The binder, a nanobody, covered the surface of Pseudomonas profilin formed by its first and last helices and the neighboring chain ends. Every structure described here was a model of the complex, and every binding outcome was a prediction drawn from such models.

Target sequence: MSWQAYVDNNLVGTGFVSQGAILGLDGSTWASSPGLCIAPDQIKPVADGLAGILDLGELLKKGLTVNFKKYLVVSPPDSKIITGRGYGDGIVITKTKHSIIVGFHYDSMAPGKCASAVEKLADELIELGY

Starting nanobody: QVQLQESGGGLVQSGGSLRLSCAASRNGSILQGAGWYRQAPGNQRELVASILSPGLTNYVDSVKGRFTISRDIAENTVYLQMNSLNPEDTAVYYCKGLIWLDGTSNLYWGKGTQVTVSS

Predicted structure:
């Protein structure tokens, strides 16, 4: 099973995630849905903040820019999962021991189910030591 | 119903080798990844090695270079080759598998297999 298969099956294949990505903690893309462009400098500070290495307060207050779009963070500042709302879609970001998992959803989709799918994959990878 | 079947445990002398197997039995299931855990008496269950995809493996330091985790996709099976065994490796070894079936994934535990290394 490749990292792309986890994106395609365990994220997008749930029907609750429109596009997904798995990245290294350095922000490098291991796998992504077609058409995503997630730069390391966009995503690495988020991962560092989730890990407690960086204070996310100002970053989350200003919002996130991911894939050429701005997202307003709507999750609590101490959440393991960062959720954001953009124009026409939403984003969910979490980390595992060695990776970052990102899921997107359209406004027509259930944000809670997207977050659950992203969290489920993250928890499964963490349980296997990743 | 999905089941993980472990095999290959037993008694071996120090310096010896064993190969553990963990197979998912349900037709149509895919063992997406797996981890081998061990539990010695009086200790907590600890991860020993895991595999998510070809070439994506993880080992704890105490077994690096001695243990090798591998996967046979066609047989829906994960193996743990244990070389240069010592008495500190004595434990019940458990497989934990990430299994894809019917559009979803779930984690399952095997029943465990005893490994005993005599001095």
């Amino acid at each position: 099973m490749s990292w792309q298969a986890y994106v395609d099956n365990n994220l997008v294949g749930t029907g609750f995630v429109s596009q997904g990505a798995i990245l290294g903690l350095d922000g490098s893309t291991w796998a992504s849905s077609p058409g995503l462009c997630i730069a390391p400098d966009q995503i690495k500070p988020v991962a560092d903040g989730l890990a407690g290495i960086l204070d996310l307060g100002e970053l989350l207050k200003k919002g996130l820019t991911v894939n050429f779009k701005k997202y307003l963070v709507v999750s609590p500042p101490d959440s393991k999962i960062i959720t954001g709302r953009g124009y026409g879609d939403g984003i969910v970001i979490t980390k595992t021991k060695h990776s970052i998992i990102v899921g997107f959803h359209y406004d027509s989709m259930a944000p809670g189910k997207c977050a659950s799918a992203v969290e489920k994959l993250a928890d499964e990878l963490i349980e296997l030591g990743y | 119903q999905v089941q993980l079947q472990e095999s290959g445990g037993g008694l071996v002398q120090s310096g010896g080798s064993l190969r553990l197997s963990c197979a998912a039995s349900r037709n149509g299931s895919i063992l997406q990844g797996a981890g081998w855990y061990r539990q010695a008496p009086g200790n907590q269950r600890e991860l020993v090695a895991s595999i998510l995809s070809p070439g994506l493996t993880n080992y704890v330091d105490s077994v690096k270079g001695r243990f090798t985790i591998s996967r046979d996709i066609a047989e829906n099976t994960v193996y743990l080759q244990m070389n240069s065994l010592n008495p500190e490796d004595t434990a019940v070894y458990y497989c934990k598998g990430l299994i894809w079936l019917d559009g979803t994934s779930n984690l399952y535990w095997g029943k465990g297999t005893q490994v005993t290394v005599s001095s």

Numbering runs sequentially along each chain, without an antibody scheme. At the start, CDR1 lay against the target's N-terminal end, CDR2 met the hydrophobic group of Trp3, Leu125, Leu128 and Tyr130, and CDR3 reached across both helices. Each mutant was built on and compared with the working design, the best found up to that point.

## Q32A

In CDR1, Gln32 lay against target Met1 and Tyr6 and hydrogen-bonded to Asn10. Alanine was predicted to weaken binding. Only the bond from its backbone to Tyr6 survived, and new contacts from binder Trp100 apparently could not replace glutamine's reach and polar tip.

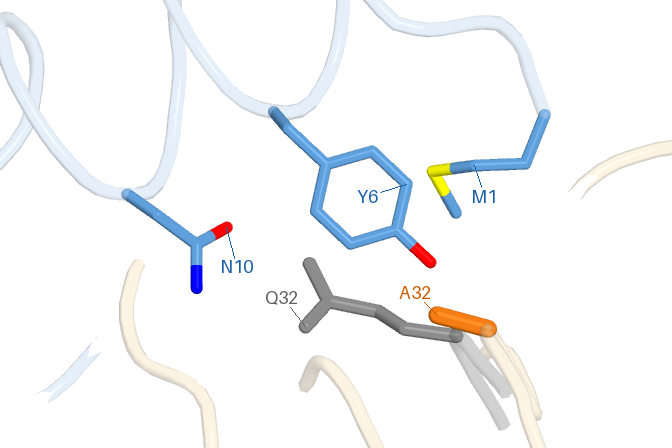
Q32A beside target Met1, Tyr6 and Asn10, with the old side chain gray, the new one orange and target residues blue. The close-ups each come from a single predicted structure, whose polar contacts are dashed; the discussion ignores those that don't recur across predictions.

## S53M and L56I

In CDR2, Ser53 only grazed target Met1, while Leu56 rested on Trp3 and Tyr130. Predicted affinity rose, and this mutant became the working design. Met53 spread over target Ser2, Trp3 and Tyr6, whereas Ile56 kept only its packing on Tyr130. Methionine covering the aromatic rings was a plausible cause, though neither mutation was tested alone.

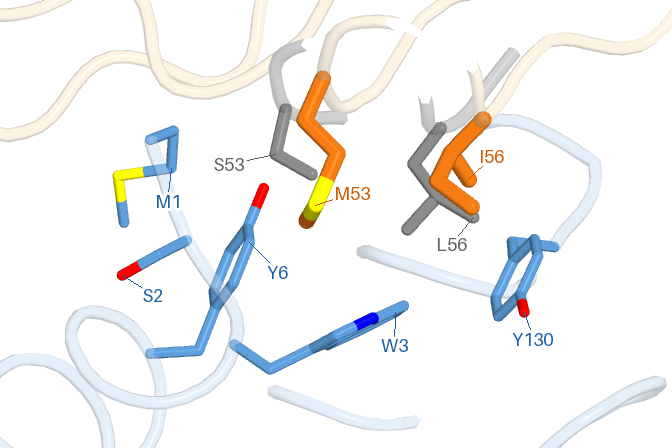
S53M and L56I with target Met1, Ser2, Trp3, Tyr6 and Tyr130.

## S105G

Ser105 in CDR3 hydrogen-bonded to target Asn10 and Glu124, and through its backbone to Lys120. Glycine was strongly disfavored by the calculation, which found no reliable binding pose. Removing the hydroxyl probably broke a bridge between the two helices and may also have loosened the loop.

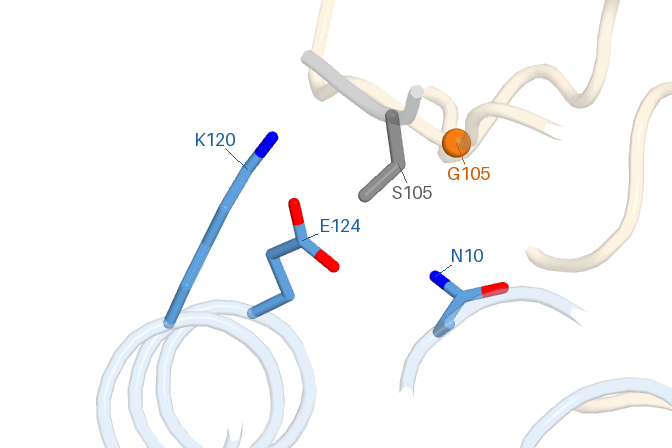
S105G near target Asn10, Lys120 and Glu124.

## L98K and L107A

These CDR3 leucines both lay on target Glu124 and Leu128, with Leu107 also reaching Glu127. The mutant ranked far worse and could not be placed with confidence. Despite the nearby acids, this patch may have needed nonpolar bulk, which charged lysine and small alanine would each reduce.

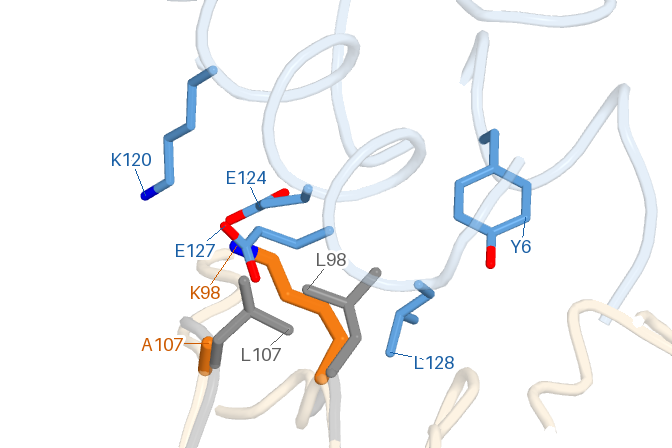
L98K and L107A overlaid on the earlier pose, with target Tyr6, Lys120, Glu124, Glu127 and Leu128.

## N58L

Asn58 in CDR2 made a hydrogen bond to the backbone of target Gly129. Leucine was predicted to strengthen binding and was carried forward. It packed against Gly129 and Tyr130, and both its backbone and binder Ser50 gained hydrogen bonds to Tyr130. A better-seated C-terminus seemed to outweigh the loss of packing by binder Leu52 and Leu98 on target Leu128.

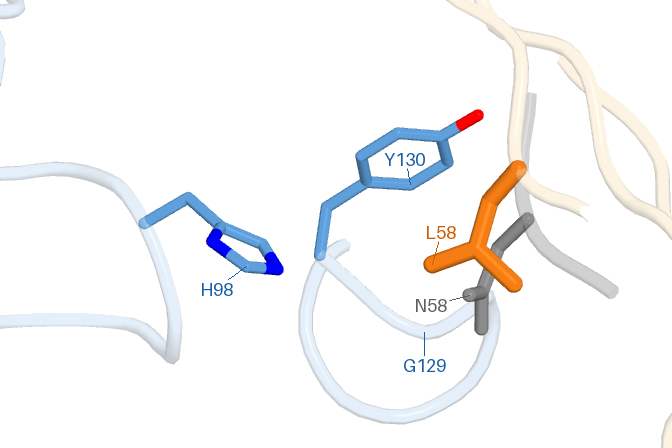
N58L beside target His98, Gly129 and Tyr130.

## L52K and W100Y

Leu52 in CDR2 nestled against target Trp3, Leu125 and Tyr130, and Trp100 in CDR3 covered Asn9 and Asn10. Predicted affinity fell sharply, and no dependable complex emerged. Burying a lysine among hydrophobic side chains was the likely problem, but the tyrosine's share could not be separated.

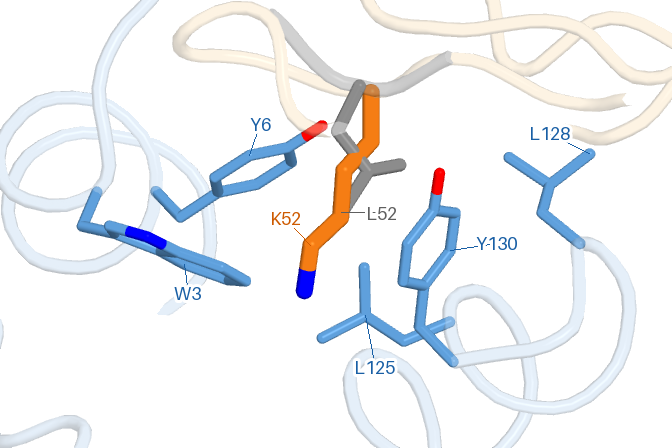
L52K overlaid on the earlier pose, among target Trp3, Tyr6, Leu125, Leu128 and Tyr130.

## L52E and K96V

Here the change at Leu52, in the same hydrophobic cluster, was paired with one at CDR3 Lys96, which formed a salt bridge with target Glu127. The mutant ranked far worse, with its placement uncertain. Either burying a carboxylate or removing the charge pair could have been responsible.

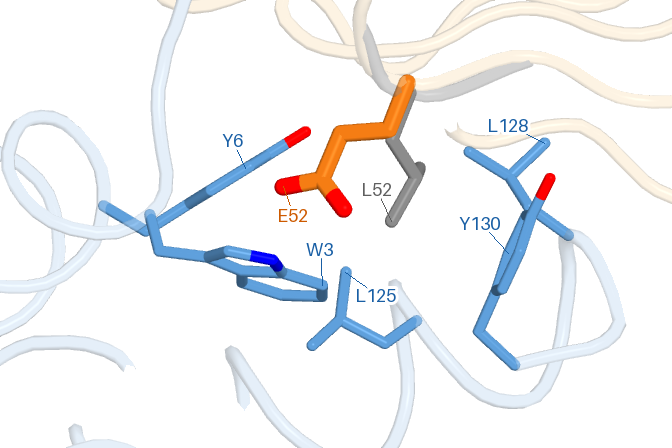
L52E overlaid on the earlier pose, among target Trp3, Tyr6, Leu125, Leu128 and Tyr130.

## S50Y and N106I

Ser50 in CDR2 hydrogen-bonded to target Tyr130 and the backbone of Leu128, while Asn106 in CDR3 merely brushed Lys120 and Glu124. The pair was predicted to weaken binding greatly and gave no convincing pose. Tyrosine may have been too large for serine's place against the target's tail, although isoleucine could have contributed.

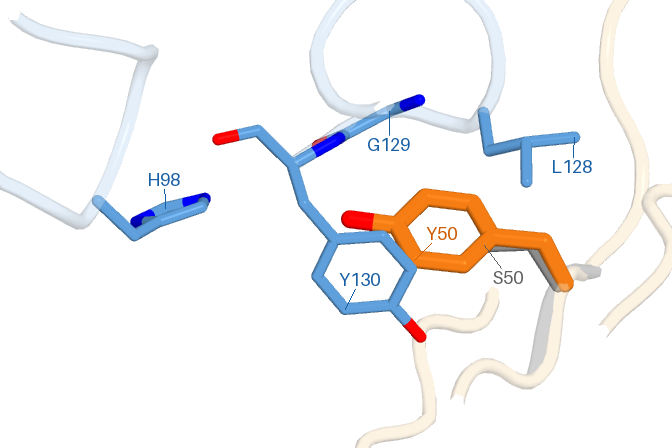
S50Y overlaid on the earlier pose, with target His98, Leu128, Gly129 and Tyr130.

## L98I and L107V

In the working design, Leu98 touched target Glu124, and Leu107 spanned Glu124, Glu127 and Leu128. Predicted affinity was lower for this conservative pair. Ile98 kept Glu124 and added Leu128, but Val107 made only a glancing contact with Glu124, suggesting that valine was too short to cover the helix.

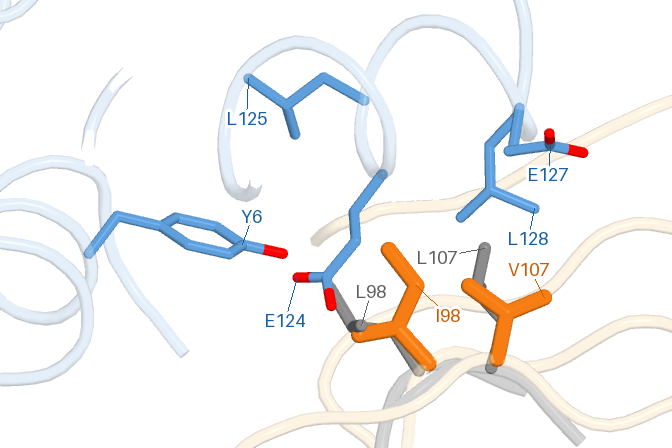
L98I and L107V with target Tyr6, Glu124, Leu125, Glu127 and Leu128.

## S50G and I51V

Ser50 supplied hydrogen bonds to target Leu128 and Tyr130, while its CDR2 neighbor Ile51 scarcely met Tyr130. The calculation disfavored the mutant. Gly50 lost those bonds and Val51 had no persistent target contact. The missing hydroxyl offered a simple explanation, though the valine's effect was not isolated.

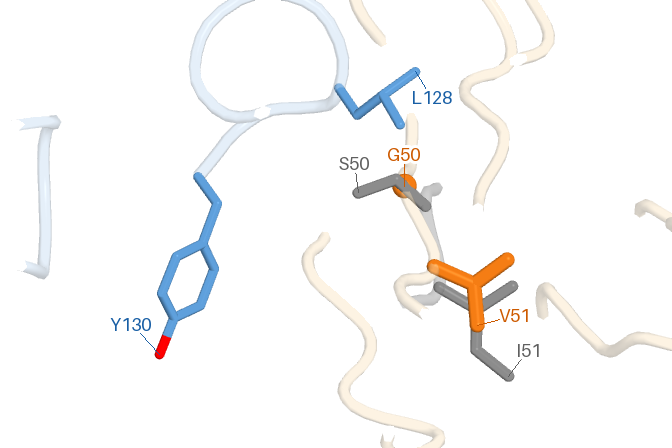
S50G and I51V beside target Leu128 and Tyr130.

## I56V and W100L

Ile56 in CDR2 lay on target Tyr130 and bonded to it through its backbone, and Trp100 in CDR3 rested on Asn9 and Asn10. This mutant ranked better and became the working design. Val56 kept its hold on Tyr130 and added Trp3, Leu100 retained only Asn9, and binder Asn106 gained a hydrogen bond to target Lys120. The smaller side chains may have let the loops settle more closely, but neither could be credited alone.

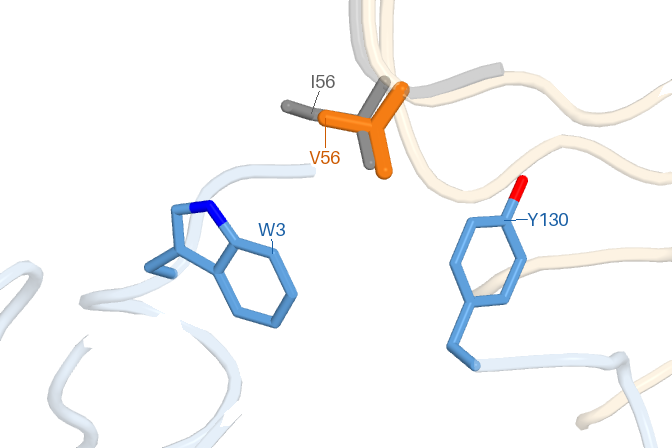
I56V with target Trp3 and Tyr130.

## I51Q

Binder Ile51 had only marginal contact with target Tyr130. With glutamine, predicted affinity fell. Gln51 made no steady contact, binder Leu52 picked up target Tyr6 and Leu128, and Ser50 and Leu58 lost interactions with Tyr130. Isoleucine therefore probably acted indirectly, holding CDR2 in shape.

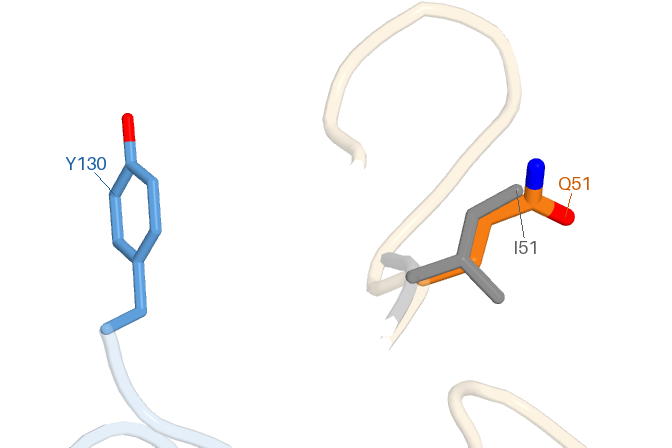
I51Q near target Tyr130.

## Q32I and M53F

Binder Gln32 touched target Met1, Tyr6 and Asn10, and Met53 by then covered Met1, Ser2, Trp3 and Tyr6. The mutant was strongly disfavored by the calculation. Ile32 retained only Tyr6, while Phe53 kept Met1 and Tyr6 but left Ser2 and Trp3. Losing the hydrogen bond to Asn10 and methionine's flexible fit may both have mattered.

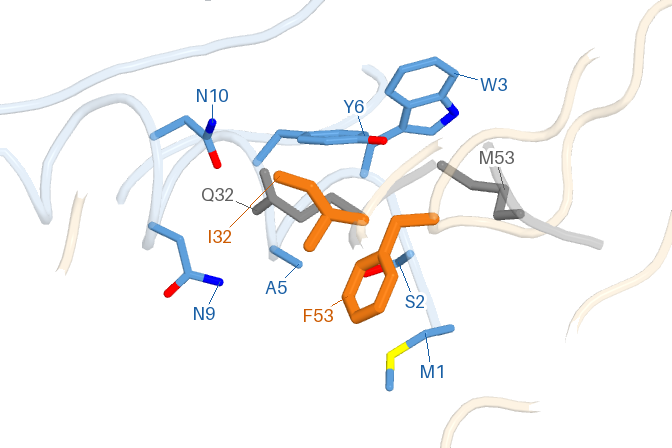
Q32I and M53F with target Met1, Ser2, Trp3, Tyr6 and Asn10.

## S50D

This mutation changed only binder Ser50, the hydrogen-bonding partner of target Leu128 and Tyr130. Predicted affinity dropped steeply, and the model settled on no trustworthy pose. Aspartate normally cannot donate a side-chain hydrogen bond, and its charge would probably be unwelcome beside backbone carbonyls and the terminal carboxylate.

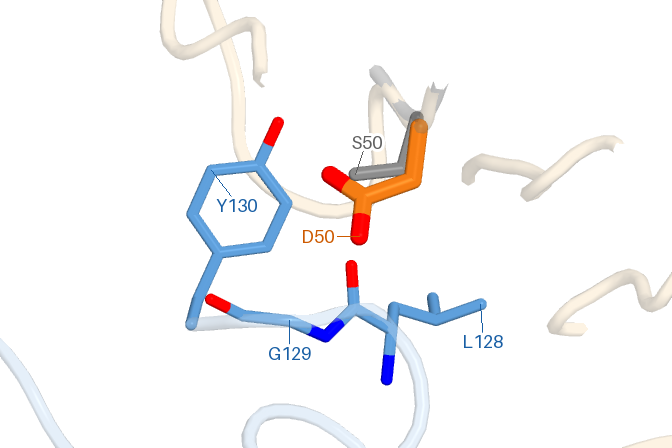
S50D overlaid on the earlier pose, with target Leu128, Gly129 and Tyr130.

## M53W and L58N

In CDR2, Met53 lay over target Met1, Ser2, Trp3 and Tyr6, while Leu58 held Gly129 and Tyr130. The combination ranked worse. Trp53 traded Ser2 and Trp3 for Ala5, Asn58 hardly reached Gly129, and binder Ser50 and Val56 lost their hydrogen bonds to Tyr130. Undoing N58L could account for the decline, leaving tryptophan's own effect unclear.

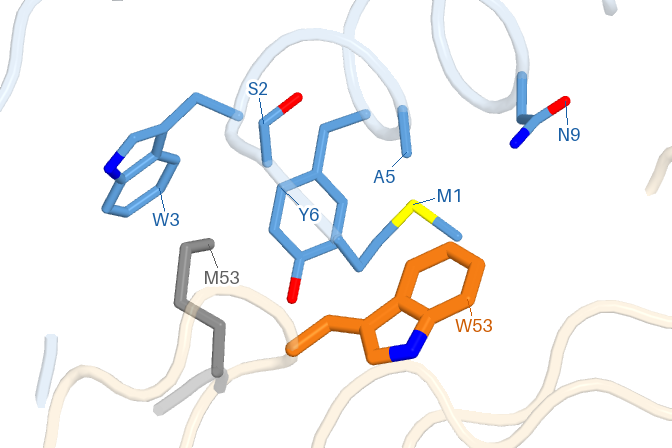
M53W with target Met1, Ser2, Trp3, Ala5, Tyr6 and Asn9.

## K96H

Binder Lys96 paired its charge with target Glu127 and also leaned on Leu128. Histidine was predicted to weaken binding. It still touched Glu127 but formed no salt bridge, presumably because it is shorter and mostly uncharged at neutral pH.

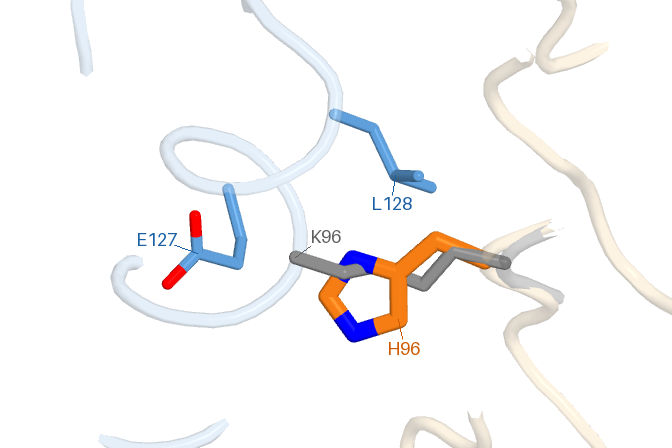
K96H beside target Glu127 and Leu128.

## L52V and L107P

Binder Leu52 sat against target Trp3, Leu125 and Tyr130, and Leu107 against Glu124, Glu127 and Leu128. Predicted affinity was much lower. Val52 exchanged Leu125 for Tyr6, Pro107 only skimmed Glu124, and hydrogen bonds from binder Gln32 to Tyr6 and Ser50 to Tyr130 disappeared. Both replacements probably lacked leucine's reach, and proline may also have distorted CDR3.

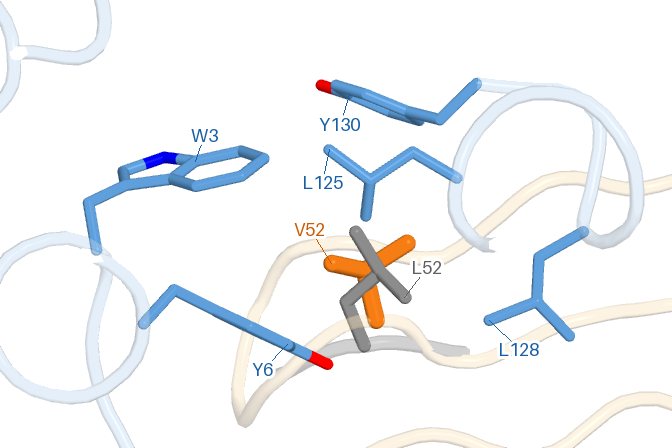
L52V among target Trp3, Tyr6, Leu125, Leu128 and Tyr130.

## L58D and L107V

Binder Leu58 covered target Gly129 and Tyr130, while Leu107 lay along the last helix at Glu124, Glu127 and Leu128. This mutant ranked far worse. Both new side chains kept only faint contacts, and binder Ser50 and Val56 again lost their hydrogen bonds to Tyr130. Thinner packing at both sites, perhaps with repulsion between aspartate and the target's C-terminus, was the likely cause.

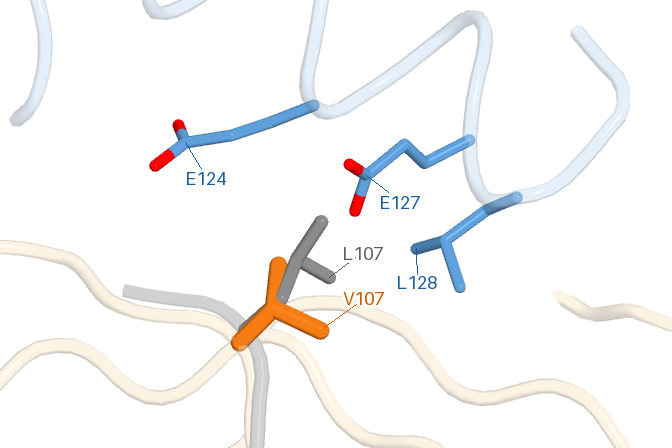
L107V with target Glu124, Glu127 and Leu128.

## The resulting design

The best design was the one formed by I56V and W100L. Relative to the start it carried S53M, L56V, N58L and W100L, its predicted affinity was far higher, and its interface was modeled with confidence.

Final nanobody: QVQLQESGGGLVQSGGSLRLSCAASRNGSILQGAGWYRQAPGNQRELVASILMPGVTLYVDSVKGRFTISRDIAENTVYLQMNSLNPEDTAVYYCKGLILLDGTSNLYWGKGTQVTVSS

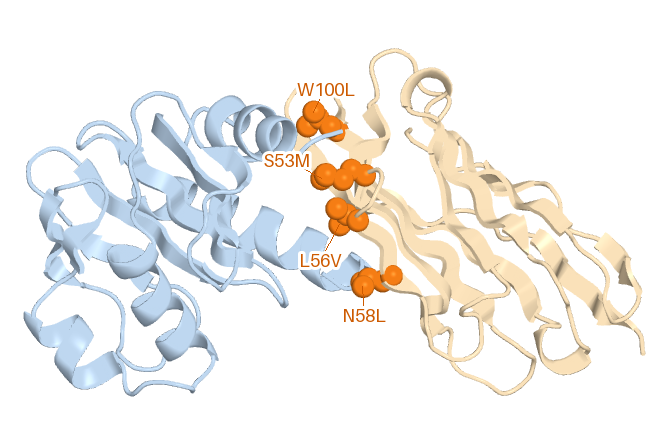
The whole final complex, with the target pale blue, the binder pale orange and side chains that differ from the start as orange spheres.

## What the target wanted

The predictions favored a nonpolar CDR2 face around target Trp3 and Tyr130: leucine at binder positions 52 and 58, flexible methionine at 53 and valine at 56, with Ile51 as likely support. In CDR3, they favored leucine at 98 and 107 along the last helix and accepted it at 100. Only position 58 among these exposed nonpolar sites was tested alone, so the other preferences were less certain.

Around that packing, the calculation favored specific polar partners: Gln32 for target Asn10, Ser50 for the Leu128 backbone and Tyr130, Lys96 for Glu127, and Ser105 between Asn10 and Glu124. Each was supported by a single mutation. Framework Tyr37 also bonded to the backbone of target Glu127 but was never varied.

The predictions argued against removing those polar groups or replacing Ser50 with an acid. With the caution due to paired mutations, they also argued against charge at binder positions 52, 58 or 98, aromatic bulk at 50 or 53, and anything shorter than leucine at 107.